Client: My target is a polymerase nucleotidyl transferase domain-containing protein from Rhodococcus. The site is largely helical and mixes greasy side chains with charged ones. How does a nanobody cover the first kind without stranding the second away from water?

Target: MAAPARSPDSDHLRAVLAARRAEVRRTLAKYGAFDAKLFGSVARGDAGPNSDIDLMVSIEAPEYEQVVSMLGLADELSELLGAKVDVVARGVAKDVVSETAVADMIDV

Starting nanobody, numbered sequentially along the chain: EVQLVESGGGLVQPGRSLTLSCAASGFTFSSYPMGWYRQAPGKQRELVAAIGSHSALLADSVKGRFTISRDNAKNSIYLQMNSLRPEDTALYYCAAYDPDTKEQYWGQGTQVTVSS

Co-folded model of the target and the binder:
Amino acid sequence: MAAPARSPDSDHLRAVLAARRAEVRRTLAKYGAFDAKLFGSVARGDAGPNSDIDLMVSIEAPEYEQVVSMLGLADELSELLGAKVDVVARGVAKDVVSETAVADMIDV
Amino acid sequence: EVQLVESGGGLVQPGRSLTLSCAASGFTFSSYPMGWYRQAPGKQRELVAAIGSHSALLADSVKGRFTISRDNAKNSIYLQMNSLRPEDTALYYCAAYDPDTKEQYWGQGTQVTVSS
């Protein structure tokens, strides 16, 4: 075995996201979110059956409005994609931003 | 007309508990995000807690002491405040965010005072 294969759940969730990309982008724009990146286990390729889709976004708004928008985005995208979606705003979750390798992120 | 009405504030001693309620009307409540904010005298308004359908976020200063919950059947959110401290003294506001209009709606606030 050369390298570990990417998990089937990672490939599936990436495909779900890609199939609804236009709708995902419209939902992001509704909240003023931009520069969206997929990260976490799905982006790394080691997702399991219960893994979340993790998205990192930028929102130009006061911090407390970014928090509210993160939660609204998570709810709407979860419903759209039929999978649990977590959304992290760069202006709110700076520790997550600093701890996440750029090489592990995928453009949405 | 959008209305957010807070209740449950009062004067309590340190270490005691309060539950704040916010009743919403005039819009489809659904799973749009809501939250609690507070403003102490001379300070900026700050987020205390926010809630969507699946997740909630609590400010670091209240983690472990406060919880937020949502009852969509009653169009209400709640803030359970335990182990209250004098620094929790503030006017507490309910807020709701409409992502379609990008408007944040505010209640008039309920006063919480924690004092010996």

Consultant: Every structure and binding effect we discuss is predicted rather than measured.

Client: The first candidate is p.Tyr97Trp/p.Pro99Arg, in the binder's CDR3. Tyr97 rests on target Val68, and Pro99 on target Lys30 and Tyr31.

Consultant: It comes out ahead in the prediction and becomes the baseline. Trp97 spans target Tyr64 and Val68, while Arg99 forms salt bridges with target Asp75 and Glu79. The broader ring or the charge pairing could be responsible.

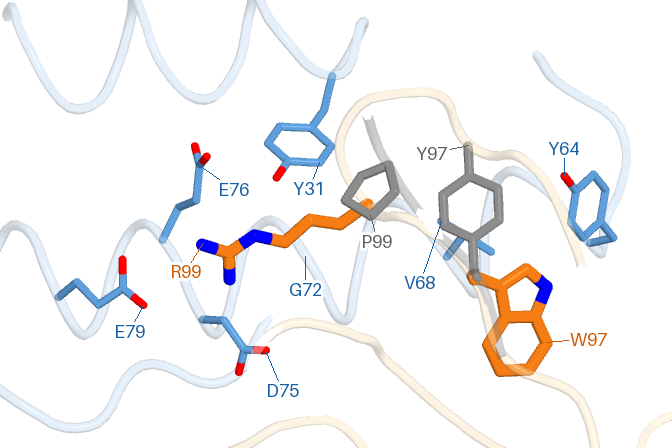
The p.Tyr97Trp/p.Pro99Arg edits near target Tyr64, Val68, Asp75 and Glu79, with old side chains gray, new ones orange and target residues blue. The close-ups each come from a single predicted structure, whose polar contacts are dashed; the discussion ignores those that don't recur across predictions.

Client: What about p.Pro33Val in CDR1? The proline now lies against target Leu71.

Consultant: This is predicted to bind better, so it carries forward. Val33 meets both target Val68 and Leu71, probably fitting that hydrophobic patch more fully. Binder Ser55 gains a hydrogen bond to target Asp86, and Trp97 trades target Tyr64 for Tyr31 and Ser69.

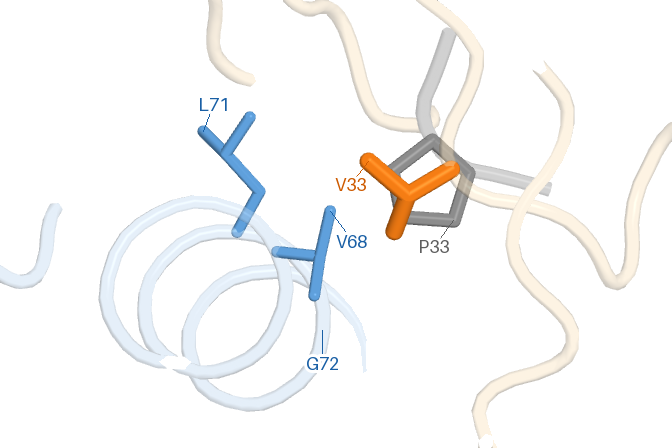
The p.Pro33Val edit beside target Val68, Leu71 and Gly72.

Client: And p.Tyr97's successor changing again, in p.Trp97Leu/p.Asp100Glu? Trp97 covers target Tyr31, Val68 and Ser69, and Asp100 pairs with target Lys30.

Consultant: That falls far behind in the prediction. Leu97 keeps only target Val68, and Glu100 sits near the like charge of target Glu76. Lost packing and repulsion may both contribute.

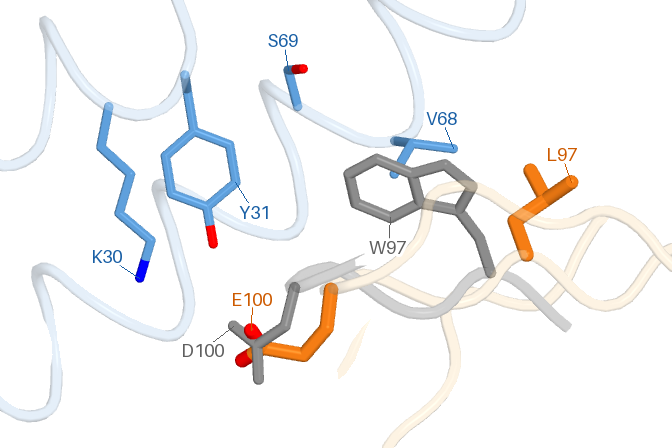
The p.Trp97Leu/p.Asp100Glu edits with target Lys30, Tyr31, Val68 and Ser69.

Client: How does p.Val33Leu fare, where valine touches target Val68 and Leu71?

Consultant: It is predicted to bind worse. Leucine also reaches target Gly72, but binder Trp97 loses target Tyr31 and Ser69, and binder Ser55 loses its hydrogen bond. Leucine's shape may shift the binder's seating.

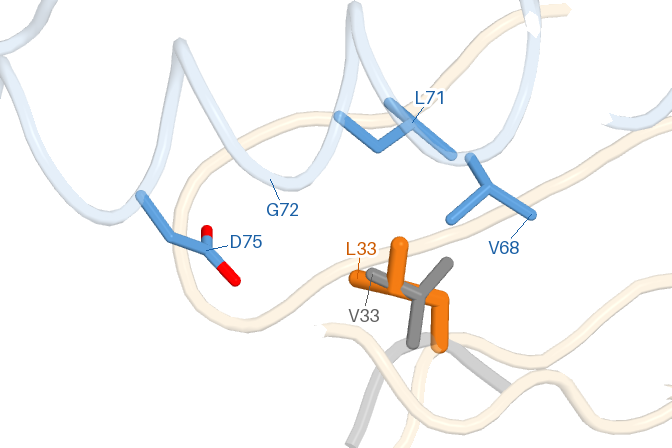
The p.Val33Leu edit near target Val68, Leu71 and Gly72.

Client: In CDR2, Gly52 only grazes target Leu71 and Asp75. What does p.Gly52His do?

Consultant: Predicted binding is much worse. Histidine presses against both, while binder Ser55 switches from target Asp86 to Asp75 and Trp97 loses target Tyr31 and Ser69. There seems to be too little room for a ring.

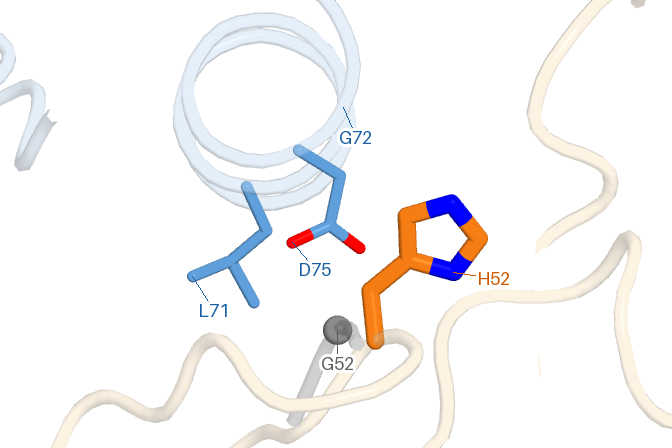
The p.Gly52His edit beside target Leu71 and Asp75.

Client: Consider p.Arg99Asn/p.Lys102His. In the baseline, Arg99 lies against target Glu76 and pairs with Glu79, while Lys102 brushes target Lys30.

Consultant: The prediction puts it far behind. Asn99 makes only glancing contacts and His102 nothing lasting. The lost salt bridge is a plausible cause, though either edit could matter.

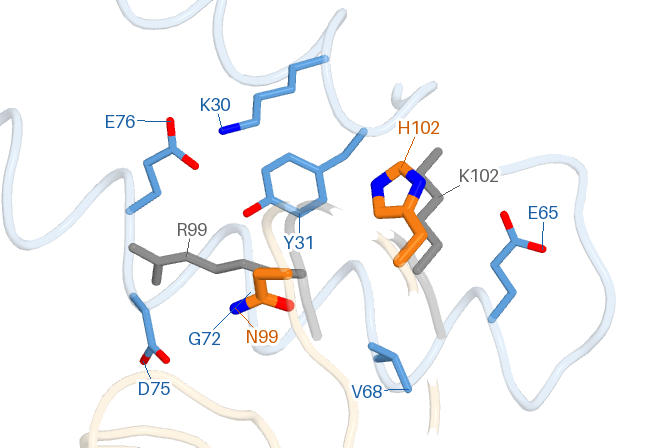
The p.Arg99Asn/p.Lys102His edits with target Lys30, Tyr31, Gly72 and Glu76.

Client: What of p.Gly52Val/p.Ser53Arg? Gly52 skims target Leu71 and Asp75, and the backbone of Ser53 hydrogen-bonds to that aspartate.

Consultant: It is predicted to bind much worse. Val52 contacts both target residues, and Arg53 pairs with target Asp75 and Glu79. However, binder Val33 loses target Leu71, and Arg99 swaps target Glu79 for Asp75. Crowding or competition between the arginines may be the cost.

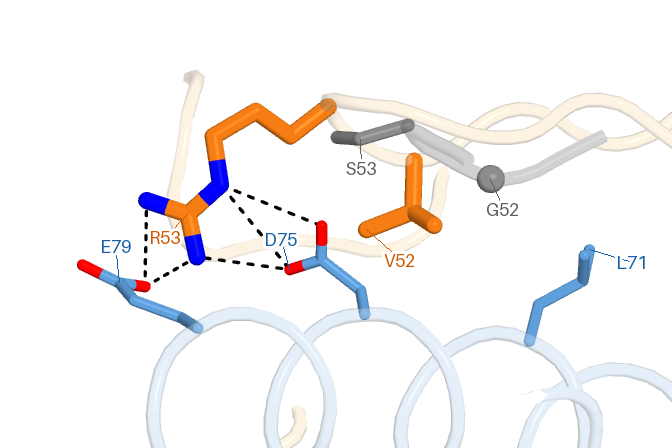
The p.Gly52Val/p.Ser53Arg edits near target Leu71, Asp75 and Glu79.

Client: And p.Asp100Trp, at the salt bridge to target Lys30?

Consultant: It comes out behind in the prediction. Tryptophan merely brushes target Lys30, Tyr31 and Glu76, apparently giving up a charge pair for little packing.

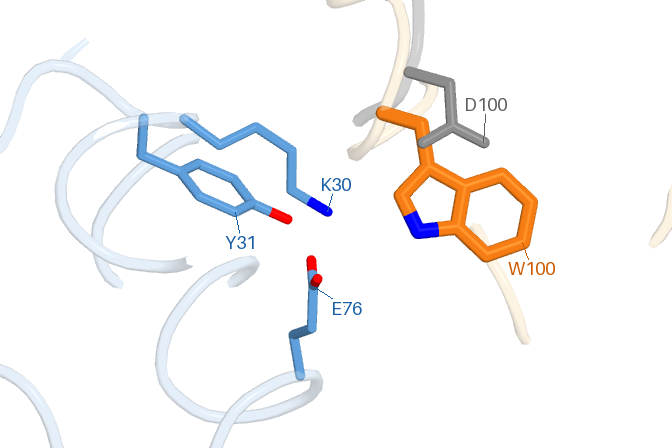
The p.Asp100Trp edit with target Lys30, Tyr31 and Glu76.

Client: Binder Ile51 hardly reaches target Leu71. Does p.Ile51Val matter?

Consultant: Predicted binding is about the same, and the baseline stands. Valine is just as peripheral, which probably explains the tolerance.

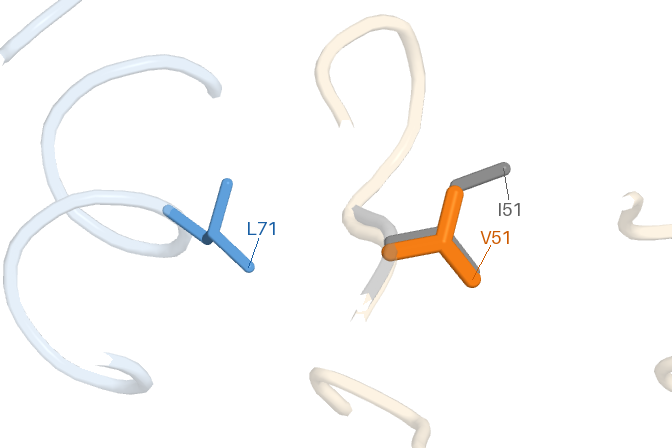
The p.Ile51Val edit beside target Leu71.

Client: How about p.Val33Met/p.Ile51His? Val33 sits on target Val68 and Leu71, with Ile51 at the edge of the latter.

Consultant: This candidate lands far behind in the prediction. Met33 adds target Gly72, His51 stays marginal, and binder Trp97 loses target Tyr31 and Ser69. Methionine's length may disturb the fit, but this pair cannot isolate it.

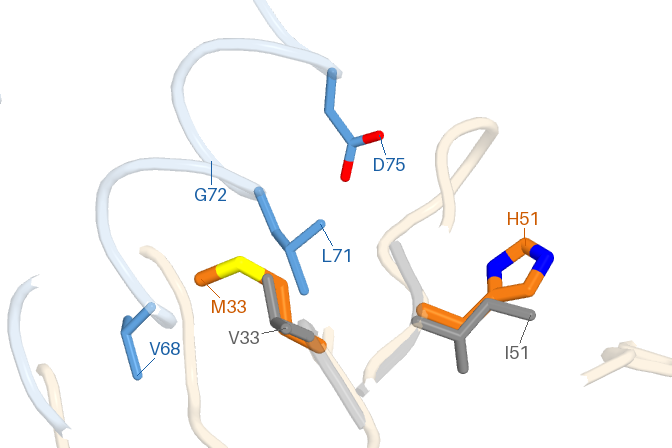
The p.Val33Met/p.Ile51His edits near target Val68, Leu71 and Gly72.

Client: What does p.Arg99Asn do alone, replacing the arginine at target Glu76 and Glu79?

Consultant: It is predicted to bind worse. Asn99 settles on target Tyr31 and cannot form a salt bridge, suggesting that reach and charge matter here. The drop is smaller than with p.Lys102His included, so that edit probably carries its own cost.

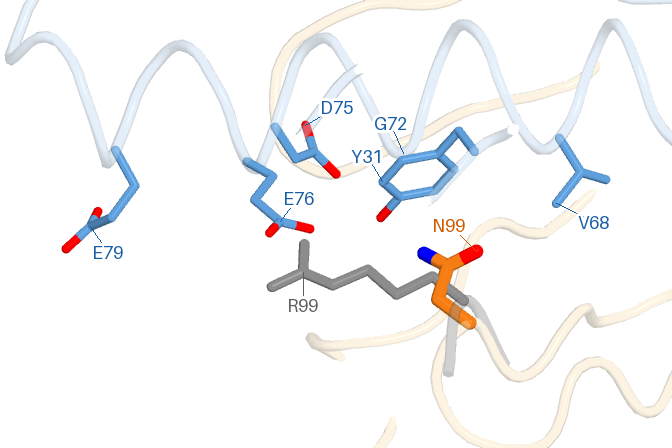
The p.Arg99Asn edit with target Tyr31, Glu76 and Glu79.

Client: And p.Ala50Gly in CDR2, where alanine lightly touches target Val67 and Leu71?

Consultant: The prediction places it behind. Glycine grazes only target Leu71, and binder Ser55 loses target Asp86. The methyl group may fill a small gap or steady the backbone.

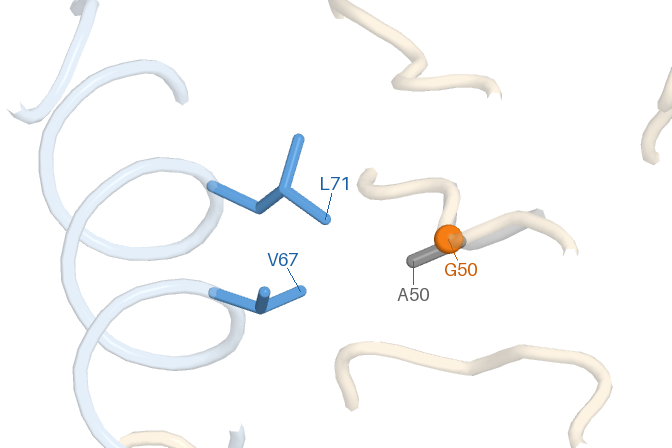
The p.Ala50Gly edit beside target Val67 and Leu71.

Client: Take p.Gly52Ala/p.Leu57Gly. Gly52 skirts target Leu71 and Asp75, and Leu57 leans on target Met70 and Val92.

Consultant: It comes out about level in the prediction and is not kept. Ala52 meets target Leu71, Gly57 gives up leucine's contacts, and binder Arg99 gains salt bridges to target Asp75 and Glu76. Gains and losses may cancel.

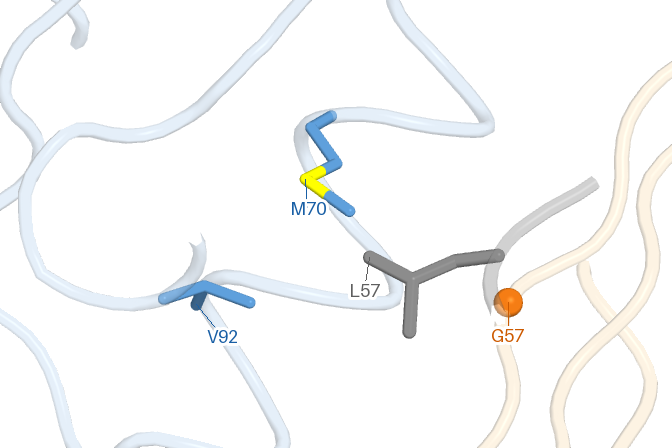
The p.Leu57Gly edit near target Met70 and Val92.

Client: What about p.Leu57Ile/p.Arg99Lys? Leu57 contacts target Met70 and Val92, and Arg99 target Glu76 and Glu79.

Consultant: Binding is predicted to be worse. Ile57 retains only target Met70, and Lys99 pairs with target Asp75 instead of Glu79. Positive charge alone may not replace arginine, though the isoleucine could also be responsible.

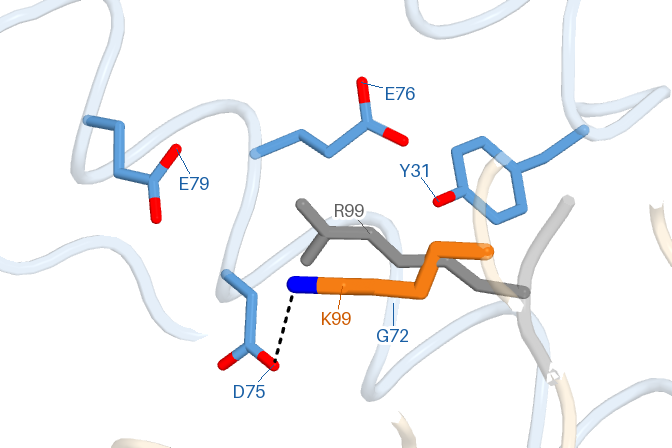
The p.Arg99Lys edit with target Gly72, Asp75, Glu76 and Glu79.

Client: And p.Val33Met by itself, on target Val68 and Leu71?

Consultant: It is predicted to bind far worse. Methionine extends to target Gly72, while binder Trp97 and Ser55 lose the same contacts as with leucine. A long chain here seems enough to unsettle the interface.

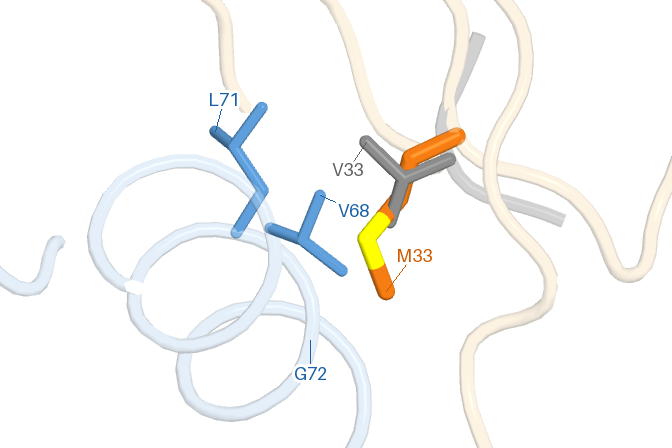
The p.Val33Met edit beside target Val68, Leu71 and Gly72.

Client: Binder Ser55 hydrogen-bonds to target Asp86. How does p.Ser55His compare?

Consultant: It comes out behind in the prediction. Histidine keeps that bond, adds others to target Asp75 and the Val85 backbone, and lies against target Ala74 and Lys84. These contacts do not explain the loss.

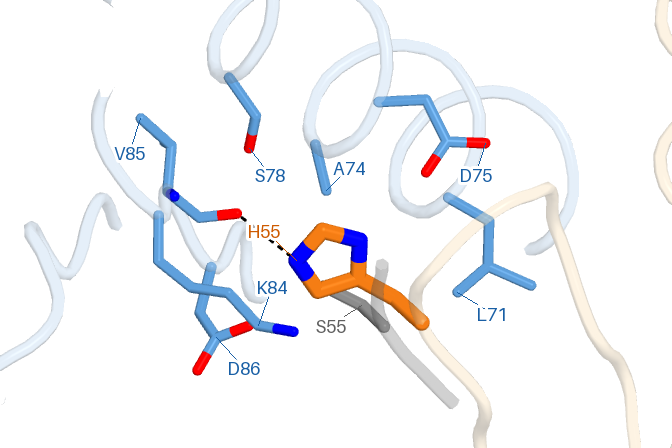
The p.Ser55His edit near target Ala74, Asp75, Lys84, Val85 and Asp86.

Client: What does p.Val33Ile do at valine's patch, target Val68 and Leu71?

Consultant: Predicted binding is essentially unchanged, so valine stays. Isoleucine also reaches target Gly72, so that contact alone cannot explain leucine and methionine. Branching at the beta carbon, shared with valine, may be what fits.

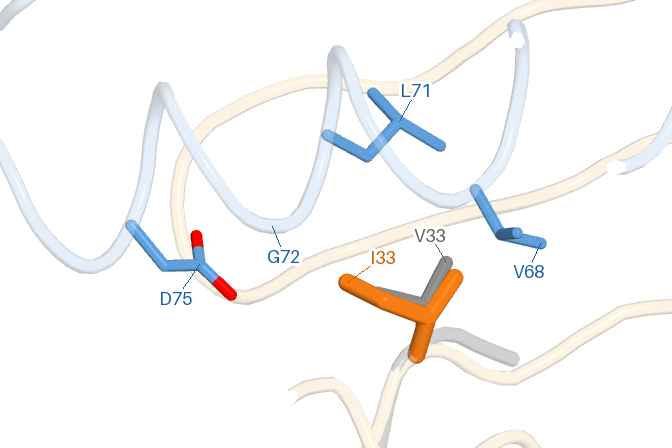
The p.Val33Ile edit with target Val68, Leu71 and Gly72.

Client: And p.Gln104Phe in CDR3? The glutamine has no stable partner on the target.

Consultant: It is predicted to bind better and becomes the baseline. Phe104 lies against target Tyr64, Glu65 and Val68, probably burying exposed nonpolar surface. Hydrogen bonds also appear from binder Tyr37 to the target Tyr64 backbone and from Trp97 to target Glu65, and Arg99 adds a salt bridge to target Glu76.

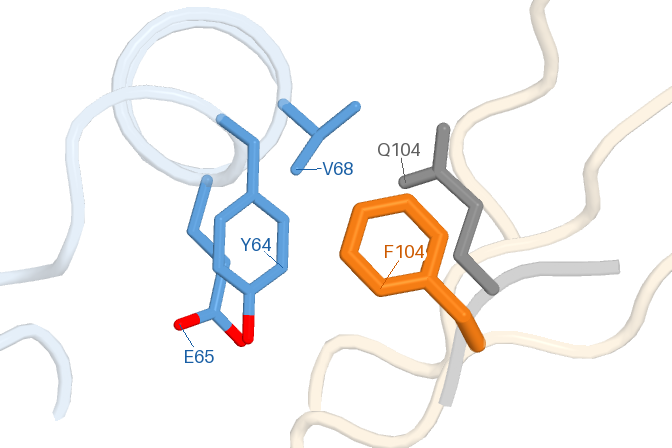
The p.Gln104Phe edit beside target Tyr64, Glu65 and Val68.

Client: On this baseline, what about p.Val33Leu? Valine still touches target Val68 and Leu71.

Consultant: It falls far behind in the prediction. Leucine again adds target Gly72, while binder Tyr37, Ser53 and Trp97 lose hydrogen bonds, consistent with a disturbed fit.

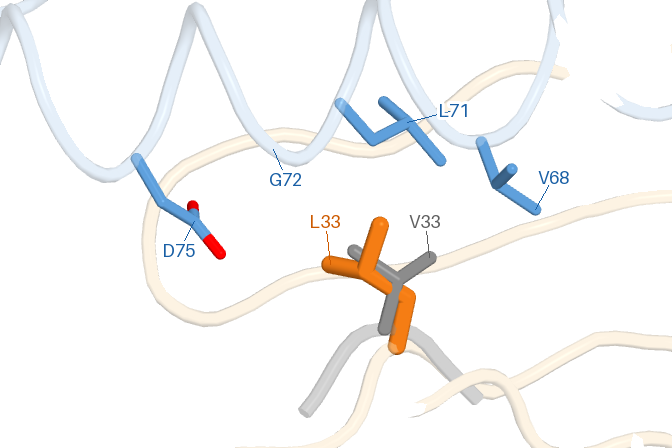
The p.Val33Leu edit near target Val68, Leu71, Gly72 and Asp75.

Client: Which design is best overall?

Consultant: The one carrying p.Pro33Val/p.Tyr97Trp/p.Pro99Arg/p.Gln104Phe. It is predicted to bind far better than the start, with a confidently modelled interface.

Final nanobody: EVQLVESGGGLVQPGRSLTLSCAASGFTFSSYVMGWYRQAPGKQRELVAAIGSHSALLADSVKGRFTISRDNAKNSIYLQMNSLRPEDTALYYCAAWDRDTKEFYWGQGTQVTVSS

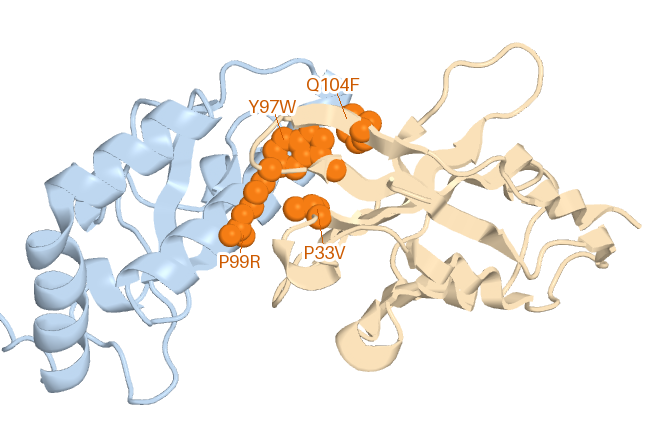
The final complex, with the target pale blue, the binder pale orange and side chains differing from the start as orange spheres.

Client: So what does this target want from a binder?

Consultant: The predictions favor a compact, beta-branched residue at binder position 33, against target Val68 and Leu71, and aromatics at binder positions 97 and 104, covering target Tyr31, Tyr64, Glu65 and Val68. Around that core, they favor binder Arg99 facing target Glu76 and Glu79, and binder Asp100 facing target Lys30. In CDR2 they favor small residues: Ala50, Gly52, and the serines at 53 and 55 that bond to target Asp75 and Asp86.

They argue against leucine or methionine at binder position 33, glycine at 50, bulk at 52, histidine at 55, and removing the charges at 99 or 100. An added contact often brings no predicted gain when existing ones are lost elsewhere.